Interviewer: The target is a PadR-family DNA-binding transcriptional regulator from Bacteroidota: MSSSKLLKGSLATIVLRLLEENDRMYGYEITQKVKELTAGEFKITEGALYPTLHKLEAEGLLTTETQPVDGRVRKYYSLTKEGNAAARSKVTELEEFIISLQKVLNPKLGLG

The starting antibody Fv, numbered sequentially along each chain, is: VH: EVQLQQSGTVLARPGASVKMSCEASGYTYPDPQIHWVKQRPGQGLEWIGAIVPEEGITSYIQKFKGKAKLTAVTSTTSVYMELSSLTNEDSAVYYCTLYNDDLGDEYWGQGTLVTVSA VL: EIVLTQSPVTLSVTPGDSVSLSCRASRDVGDMLHWFQQTSHESPRLLIKYADELASGIPSRFSGSGSGTDFTLSINSVETEDFGMYFCQQDGFSPVTFGGGTKLEIK

Predicted structure:
Amino acid sequence: MSSSKLLKGSLATIVLRLLEENDRMYGYEITQKVKELTAGEFKITEGALYPTLHKLEAEGLLTTETQPVDGRVRKYYSLTKEGNAAARSKVTELEEFIISLQKVLNPKLGLG
Amino acid sequence: EVQLQQSGTVLARPGASVKMSCEASGYTYPDPQIHWVKQRPGQGLEWIGAIVPEEGITSYIQKFKGKAKLTAVTSTTSVYMELSSLTNEDSAVYYCTLYNDDLGDEYWGQGTLVTVSA
Amino acid sequence: EIVLTQSPVTLSVTPGDSVSLSCRASRDVGDMLHWFQQTSHESPRLLIKYADELASGIPSRFSGSGSGTDFTLSINSVETEDFGMYFCQQDGFSPVTFGGGTKLEIK
Repeated sequence: MSSSKLLKGSLATIVLRLLEENDRMYGYEITQKVKELTAGEFKITEGALYPTLHKLEAEGLLTTETQPVDGRVRKYYSLTKEGNAAARSKVTELEEFIISLQKVLNPKLGLG
Repeated sequence: EVQLQQSGTVLARPGASVKMSCEASGYTYPDPQIHWVKQRPGQGLEWIGAIVPEEGITSYIQKFKGKAKLTAVTSTTSVYMELSSLTNEDSAVYYCTLYNDDLGDEYWGQGTLVTVSA
Repeated sequence: EIVLTQSPVTLSVTPGDSVSLSCRASRDVGDMLHWFQQTSHESPRLLIKYADELASGIPSRFSGSGSGTDFTLSINSVETEDFGMYFCQQDGFSPVTFGGGTKLEIK
């Protein structure tokens, strides 16, 4: 459960990373991909995902395309050029944060 | 609070057309979808199609292409479904739903009863 | 077309009982399976989305499980307002299809 709270703080970065690796996705595909990559340990709820998607779109980092699909309509998300750049930057920021946390949690490594 | 109001009961003869309405209110997001579902007594629920009123995008399952026509009033979630060339098989309750694509939530109208009889 | 087979057709219980309703798909639909409730004289409402996610505003006595072809809706401690029809729906394959329903009735 504490892992899920930590993931909330990183959700935008996770979304940008997944869309960098895939041409386009709709919201449910994003939740399933996270579940798959973490072997079910982390589950993003739709209540957390969709506000994040709208924020990223409003910031110009995502674009959307709405398509009819045999009686249904689906909204796909993909990265803009600005979104691709933001994905690399935010992943770097997160990696640096994780390294800093490791130093706090493993002080024996910091003595060397 | 989200509410959907559908138009009242329709009595029609075979071969005629009917047009029914669905008006959504109380929602707070900008681009909802309206779905349509048919329920015949004793035969359960059957999907018809969808419209995004703001974009005018429609989609139908194959069975209802040419039978149903979805239209919308610009800048509202007031939509219409027209059923053409009515037969006894079209006698049913027709529901509209308001679908929030971003949250996956769905709210149903009260239904419109259509009765087709000679 | 994906056929959804619901069982039992009718289930008679006393308030306070816990129950499970089954939906079996003719093909693997992953978790693209949703549950709806239709009480007397009312329109359906969404209970469970994507096999196991509780819809907004639905009491926690409802839960869903399963994936692939076998799905279960569970109601823990049935209340008087829970009696009515329960339908499953798949939207993993076109066209979107519904099961025939299970009637939950008071014993």

Designer: Every structure and effect here comes from computation, not measurement.

Interviewer: Does LC D31I leave predicted affinity intact?

Designer: Yes, it is about the same, and the working design stays. In CDR-L1, aspartate hydrogen-bonds to target Y28, whereas isoleucine packs against it. HC H35 gains contact with target R72, while HC W47 and S59 lose some around target G71. The aspartate's hydrogen bond seems dispensable.

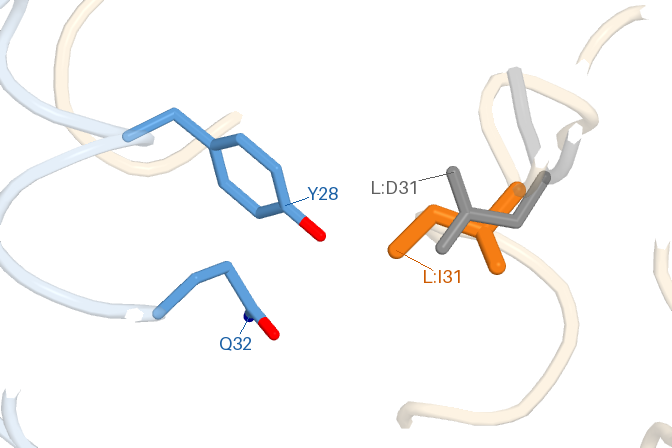
LC D31I beside target Y28 and Q32, with the old side chain gray, the new one orange and target residues blue. Dashes in these pictures mark polar contacts in a single prediction; the description keeps to bonds found in a majority of the models.

Interviewer: How does HC S59R+D101E stack up against the working design?

Designer: Behind it in predicted binding, with no reliable pose. S59, in CDR-H2, normally nestles against target P68 and G71 and hydrogen-bonds to the backbone of G71 and R72. D101, in CDR-H3, only grazes the target. Arginine may be too large for the serine's place, but this pair alone cannot assign blame.

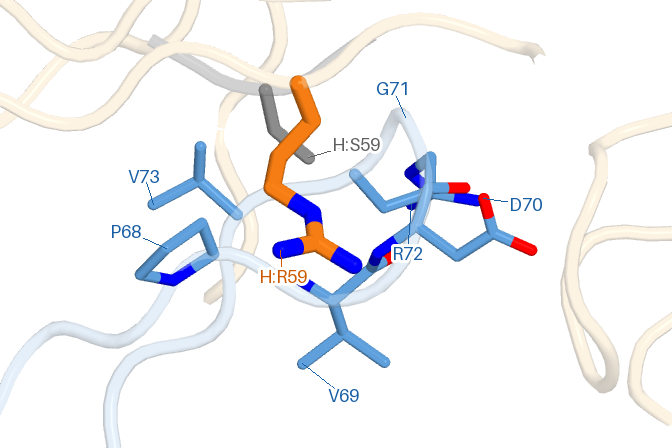
HC S59R laid onto the earlier pose, beside target P68 through V73.

Interviewer: Would ordering HC I57P give me a better binder?

Designer: No, the prediction is a worse one. This CDR-H2 isoleucine lies against target T66, P68 and V73. Proline could shrink that nonpolar surface or distort the loop, though the variant's pose is too uncertain to tell.

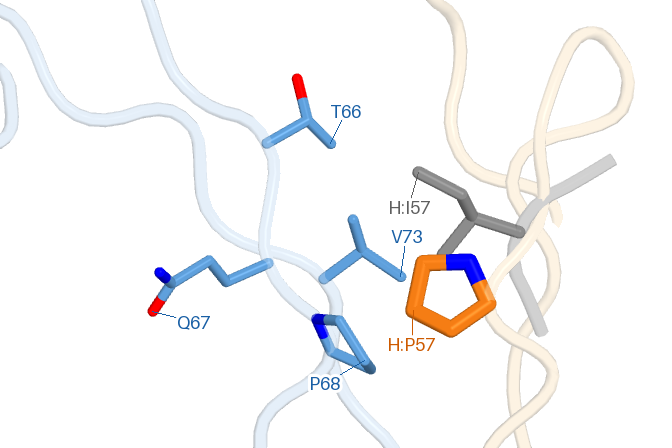
HC I57P laid onto the earlier pose, near target T66, P68 and V73.

Interviewer: Does computed affinity survive HC H35L+S59A?

Designer: No, it drops, and the complex cannot be placed with confidence. H35, in CDR-H1, has no stable target contact in the working design. Alanine at 59 removes a hydroxyl that can bond to the target backbone, a plausible cost, but leucine could also be responsible.

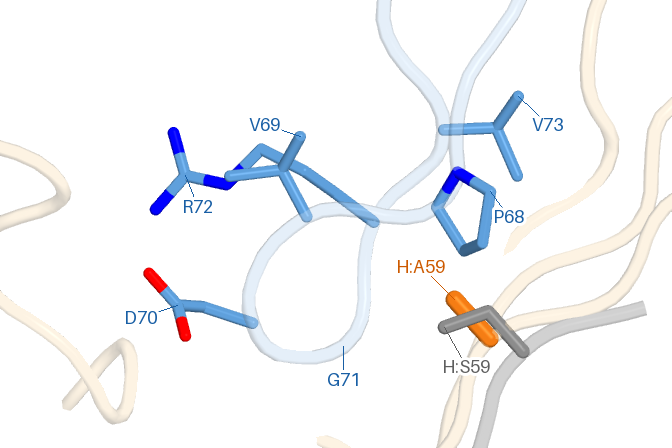
HC S59A beside target P68 through V73.

Interviewer: Where does HC D101E alone stand?

Designer: Roughly level in predicted binding, so it is not kept. Where aspartate only brushes the target, the longer glutamate packs against target R74 and K75 and hydrogen-bonds to the K75 backbone. Its being tolerated points to S59R as the likely problem in the earlier pair.

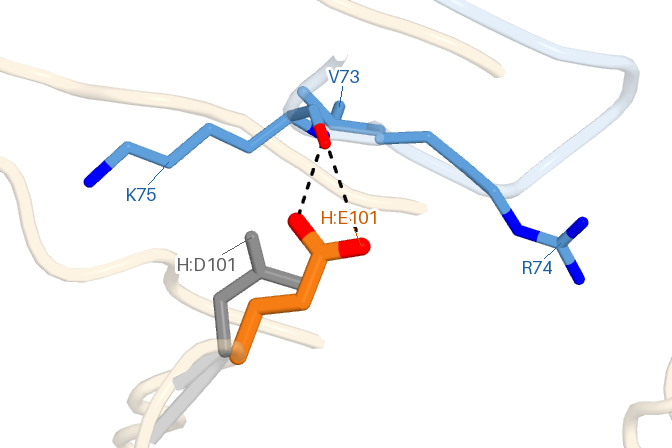
HC D101E with target V73, R74 and K75.

Interviewer: Would LC M32F+D91E be a better binder to order?

Designer: No, an equivalent one is expected, and the working design stands. In CDR-L1, phenylalanine loses methionine's packing on target Y28. In CDR-L3, glutamate keeps aspartate's salt bridge to target R72 but not its packing. Preserving the charge pair may be enough.

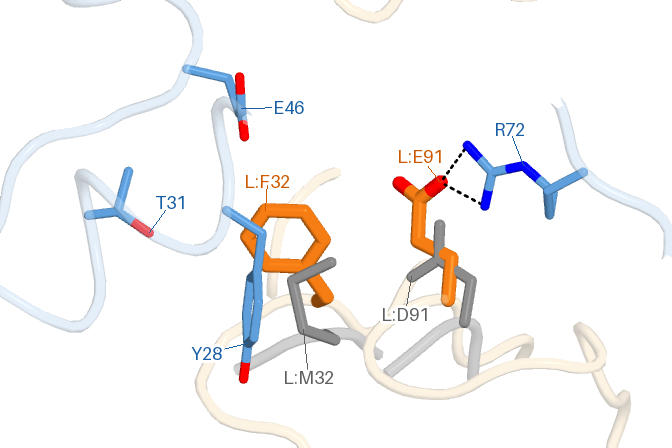
LC M32F and D91E near target Y28 and R72, with the old binder laid onto the new pose.

Interviewer: Is modelled affinity preserved with HC D31E?

Designer: Yes, it is essentially unchanged, so D31 stays. Either acid at this CDR-H1 position forms a salt bridge with target K75, suggesting that length matters little. HC H35 and Y99 also pick up contacts with target R72, without evident benefit.

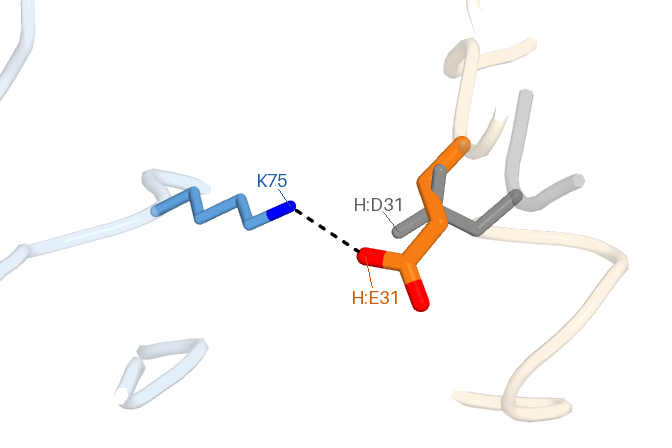
HC D31E with target K75.

Interviewer: How does HC Q33Y + LC S94K compare?

Designer: It falls behind in predicted binding and yields no trustworthy pose. Q33, in CDR-H1, packs on target V73 and hydrogen-bonds to its backbone, while S94, in CDR-L3, rests against target D70. Lysine near an aspartate sounds attractive, but both replacements are larger and either might crowd the site.

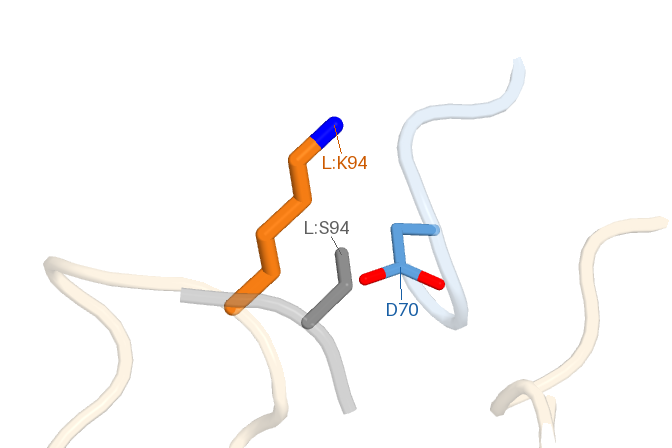
LC S94K beside target D70.

Interviewer: Would ordering HC H35R get me a better binder?

Designer: Yes, a better one is predicted, and it becomes the working design. Histidine has no lasting target contact, and arginine only skims target R72, another positive residue. The contacts do not explain this gain.

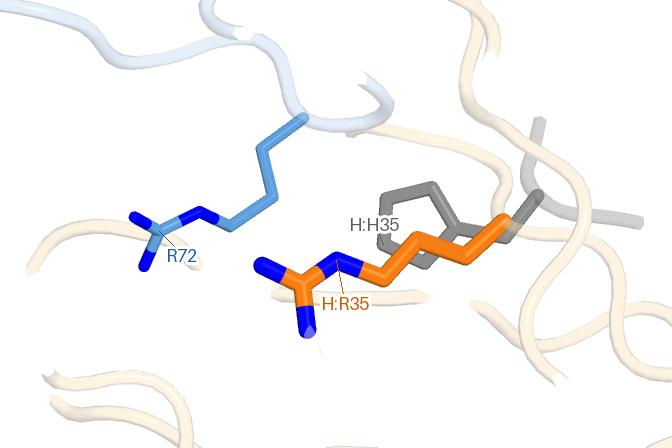
HC H35R near target R72.

Interviewer: Does LC E53R maintain predicted affinity?

Designer: It actually raises it, and we carry it forward. The CDR-L2 glutamate makes no consistent contact, whereas arginine packs against target E46 and forms a salt bridge with it. Reversing the charge near that acidic helix residue probably helps. LC K49 now pairs with E46 too, LC D91 pairs with target R74, and LC S94 meets target V69, although HC I57 and S59 give up some contacts.

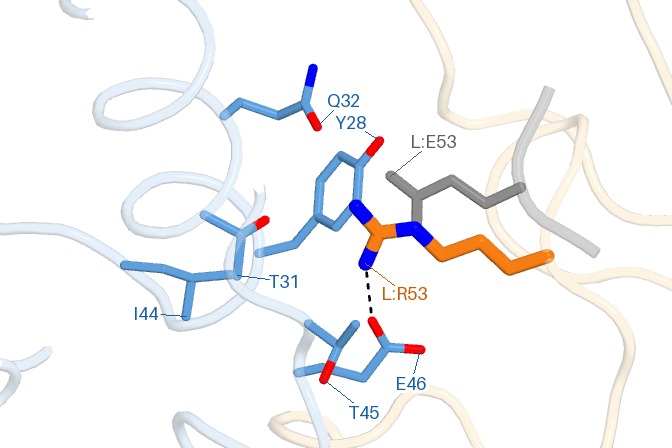
LC E53R with target Y28, T45 and E46.

Interviewer: How does LC D31G measure up?

Designer: It is ahead in computed binding and joins the working design. By now the aspartate hydrogen-bonds to target Y28 and Q32 and packs on Y28, while glycine hardly reaches Y28. Fewer contacts thus do better. Perhaps glycine lets the loop settle, or avoids the cost of partly burying a charge.

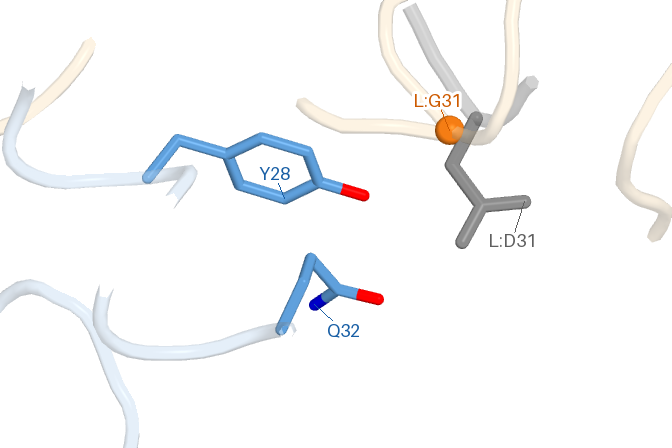
LC D31G beside target Y28 and Q32.

Interviewer: Would HC D101I + LC V96I be a better purchase?

Designer: No, it is predicted to bind worse. In the working design, D101 has a salt bridge to target R74 and a hydrogen bond to the K75 backbone. Isoleucine packs along target V73, R74 and K75 but makes neither bond. Salt bridges from HC D31 to K75 and LC D91 to R74 also disappear. In CDR-L3, either residue at 96 packs on target R72. I suspect the lost acid, though the pair does not isolate it.

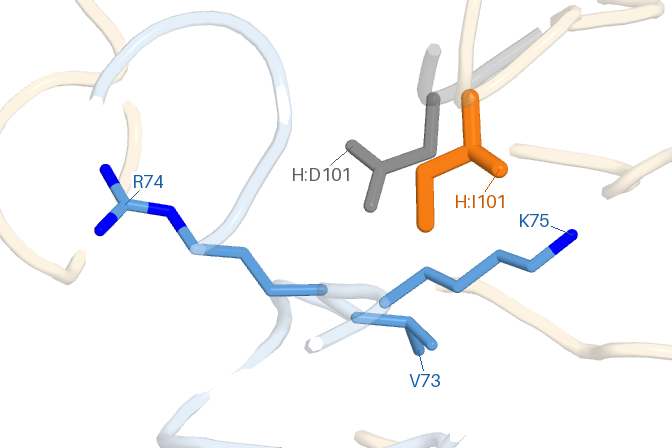
HC D101I with target V73, R74 and K75.

Interviewer: Does predicted affinity hold with HC Y29K+N100H?

Designer: It improves, so both substitutions enter the working design. At 29, in CDR-H1, tyrosine and lysine alike only graze target Y50. At 100, in CDR-H3, histidine packs against that tyrosine, which asparagine scarcely reaches, while HC D101 stops packing on target K75. Contact between the rings could help, but neither substitution is tested alone.

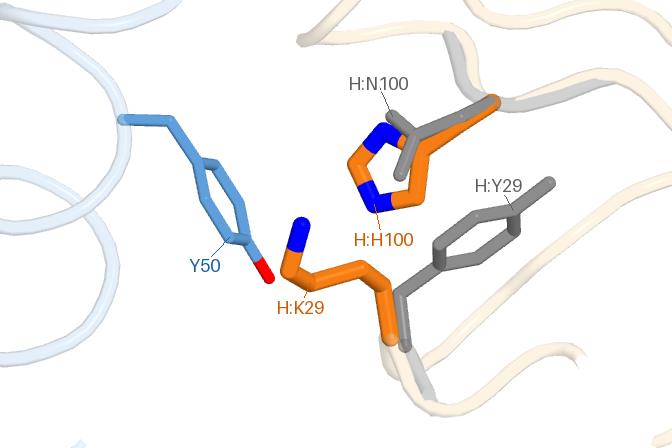
HC Y29K and N100H near target Y50.

Interviewer: How does LC G31I fare against the working design?

Designer: It trails in predicted binding, so glycine stays. Isoleucine restores packing on target Y28 and adds Q32, yet that does not pay. Since it only matches aspartate earlier, and glycine beats both, this position seems to prefer space or flexibility over contact.

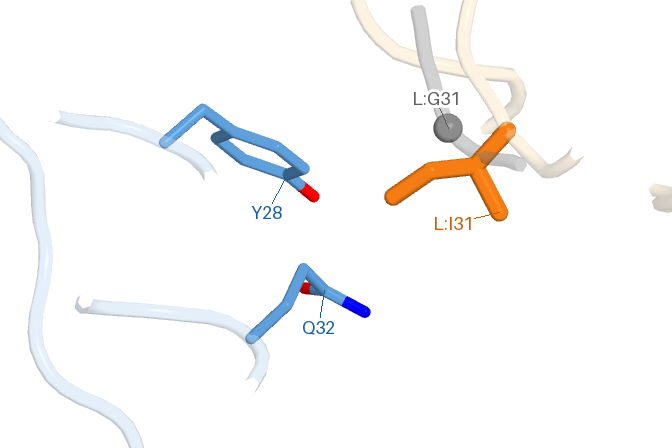
LC G31I beside target Y28 and Q32.

Interviewer: Would ordering HC D101Y give me a better binder?

Designer: No, a worse one is expected. Tyrosine lies along target V73, R74 and K75, but sacrifices the R74 salt bridge and the K75 backbone hydrogen bond. Salt bridges from HC D102 to K75 and LC D91 to R74 go too. With glutamate tolerated and the isoleucine variant also losing, this basic strand appears to prefer an acid here.

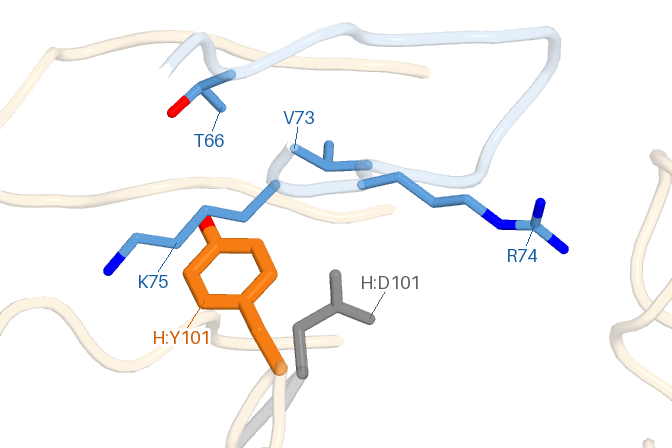
HC D101Y with target V73, R74 and K75.

Interviewer: Which design is best overall?

Designer: The one carrying HC Y29K+H35R+N100H and LC D31G+E53R. It is predicted to bind far better than the start, with a confidently modelled interface: VH: EVQLQQSGTVLARPGASVKMSCEASGYTKPDPQIRWVKQRPGQGLEWIGAIVPEEGITSYIQKFKGKAKLTAVTSTTSVYMELSSLTNEDSAVYYCTLYHDDLGDEYWGQGTLVTVSA VL: EIVLTQSPVTLSVTPGDSVSLSCRASRDVGGMLHWFQQTSHESPRLLIKYADRLASGIPSRFSGSGSGTDFTLSINSVETEDFGMYFCQQDGFSPVTFGGGTKLEIK

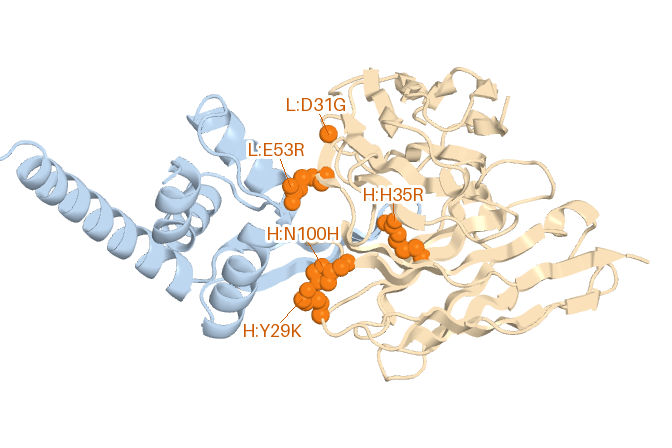
The final complex, with the target pale blue, the binder pale orange and side chains that differ from the start as orange spheres.

Interviewer: What does this target want from a binder?

Designer: The predictions favor acids facing its basic strand: HC D31 and D102 toward target K75, and HC D101 and LC D91 toward R74. Around the neighboring turn, they favor keeping HC I57 against target T66 and P68, a small polar HC S59 by the G71 backbone, and HC Q33 on V73.

On the helices, they favor positive LC K49 and R53 at target E46, LC Y50 against target Y28, and possibly the HC H100 ring on target Y50. Glycine suits LC 31, and arginine suits HC 35 for reasons that remain unclear.

They argue against proline at HC 57, probably against bulk at HC 59, and against trading the HC 101 acid or LC 31 glycine for hydrophobic packing.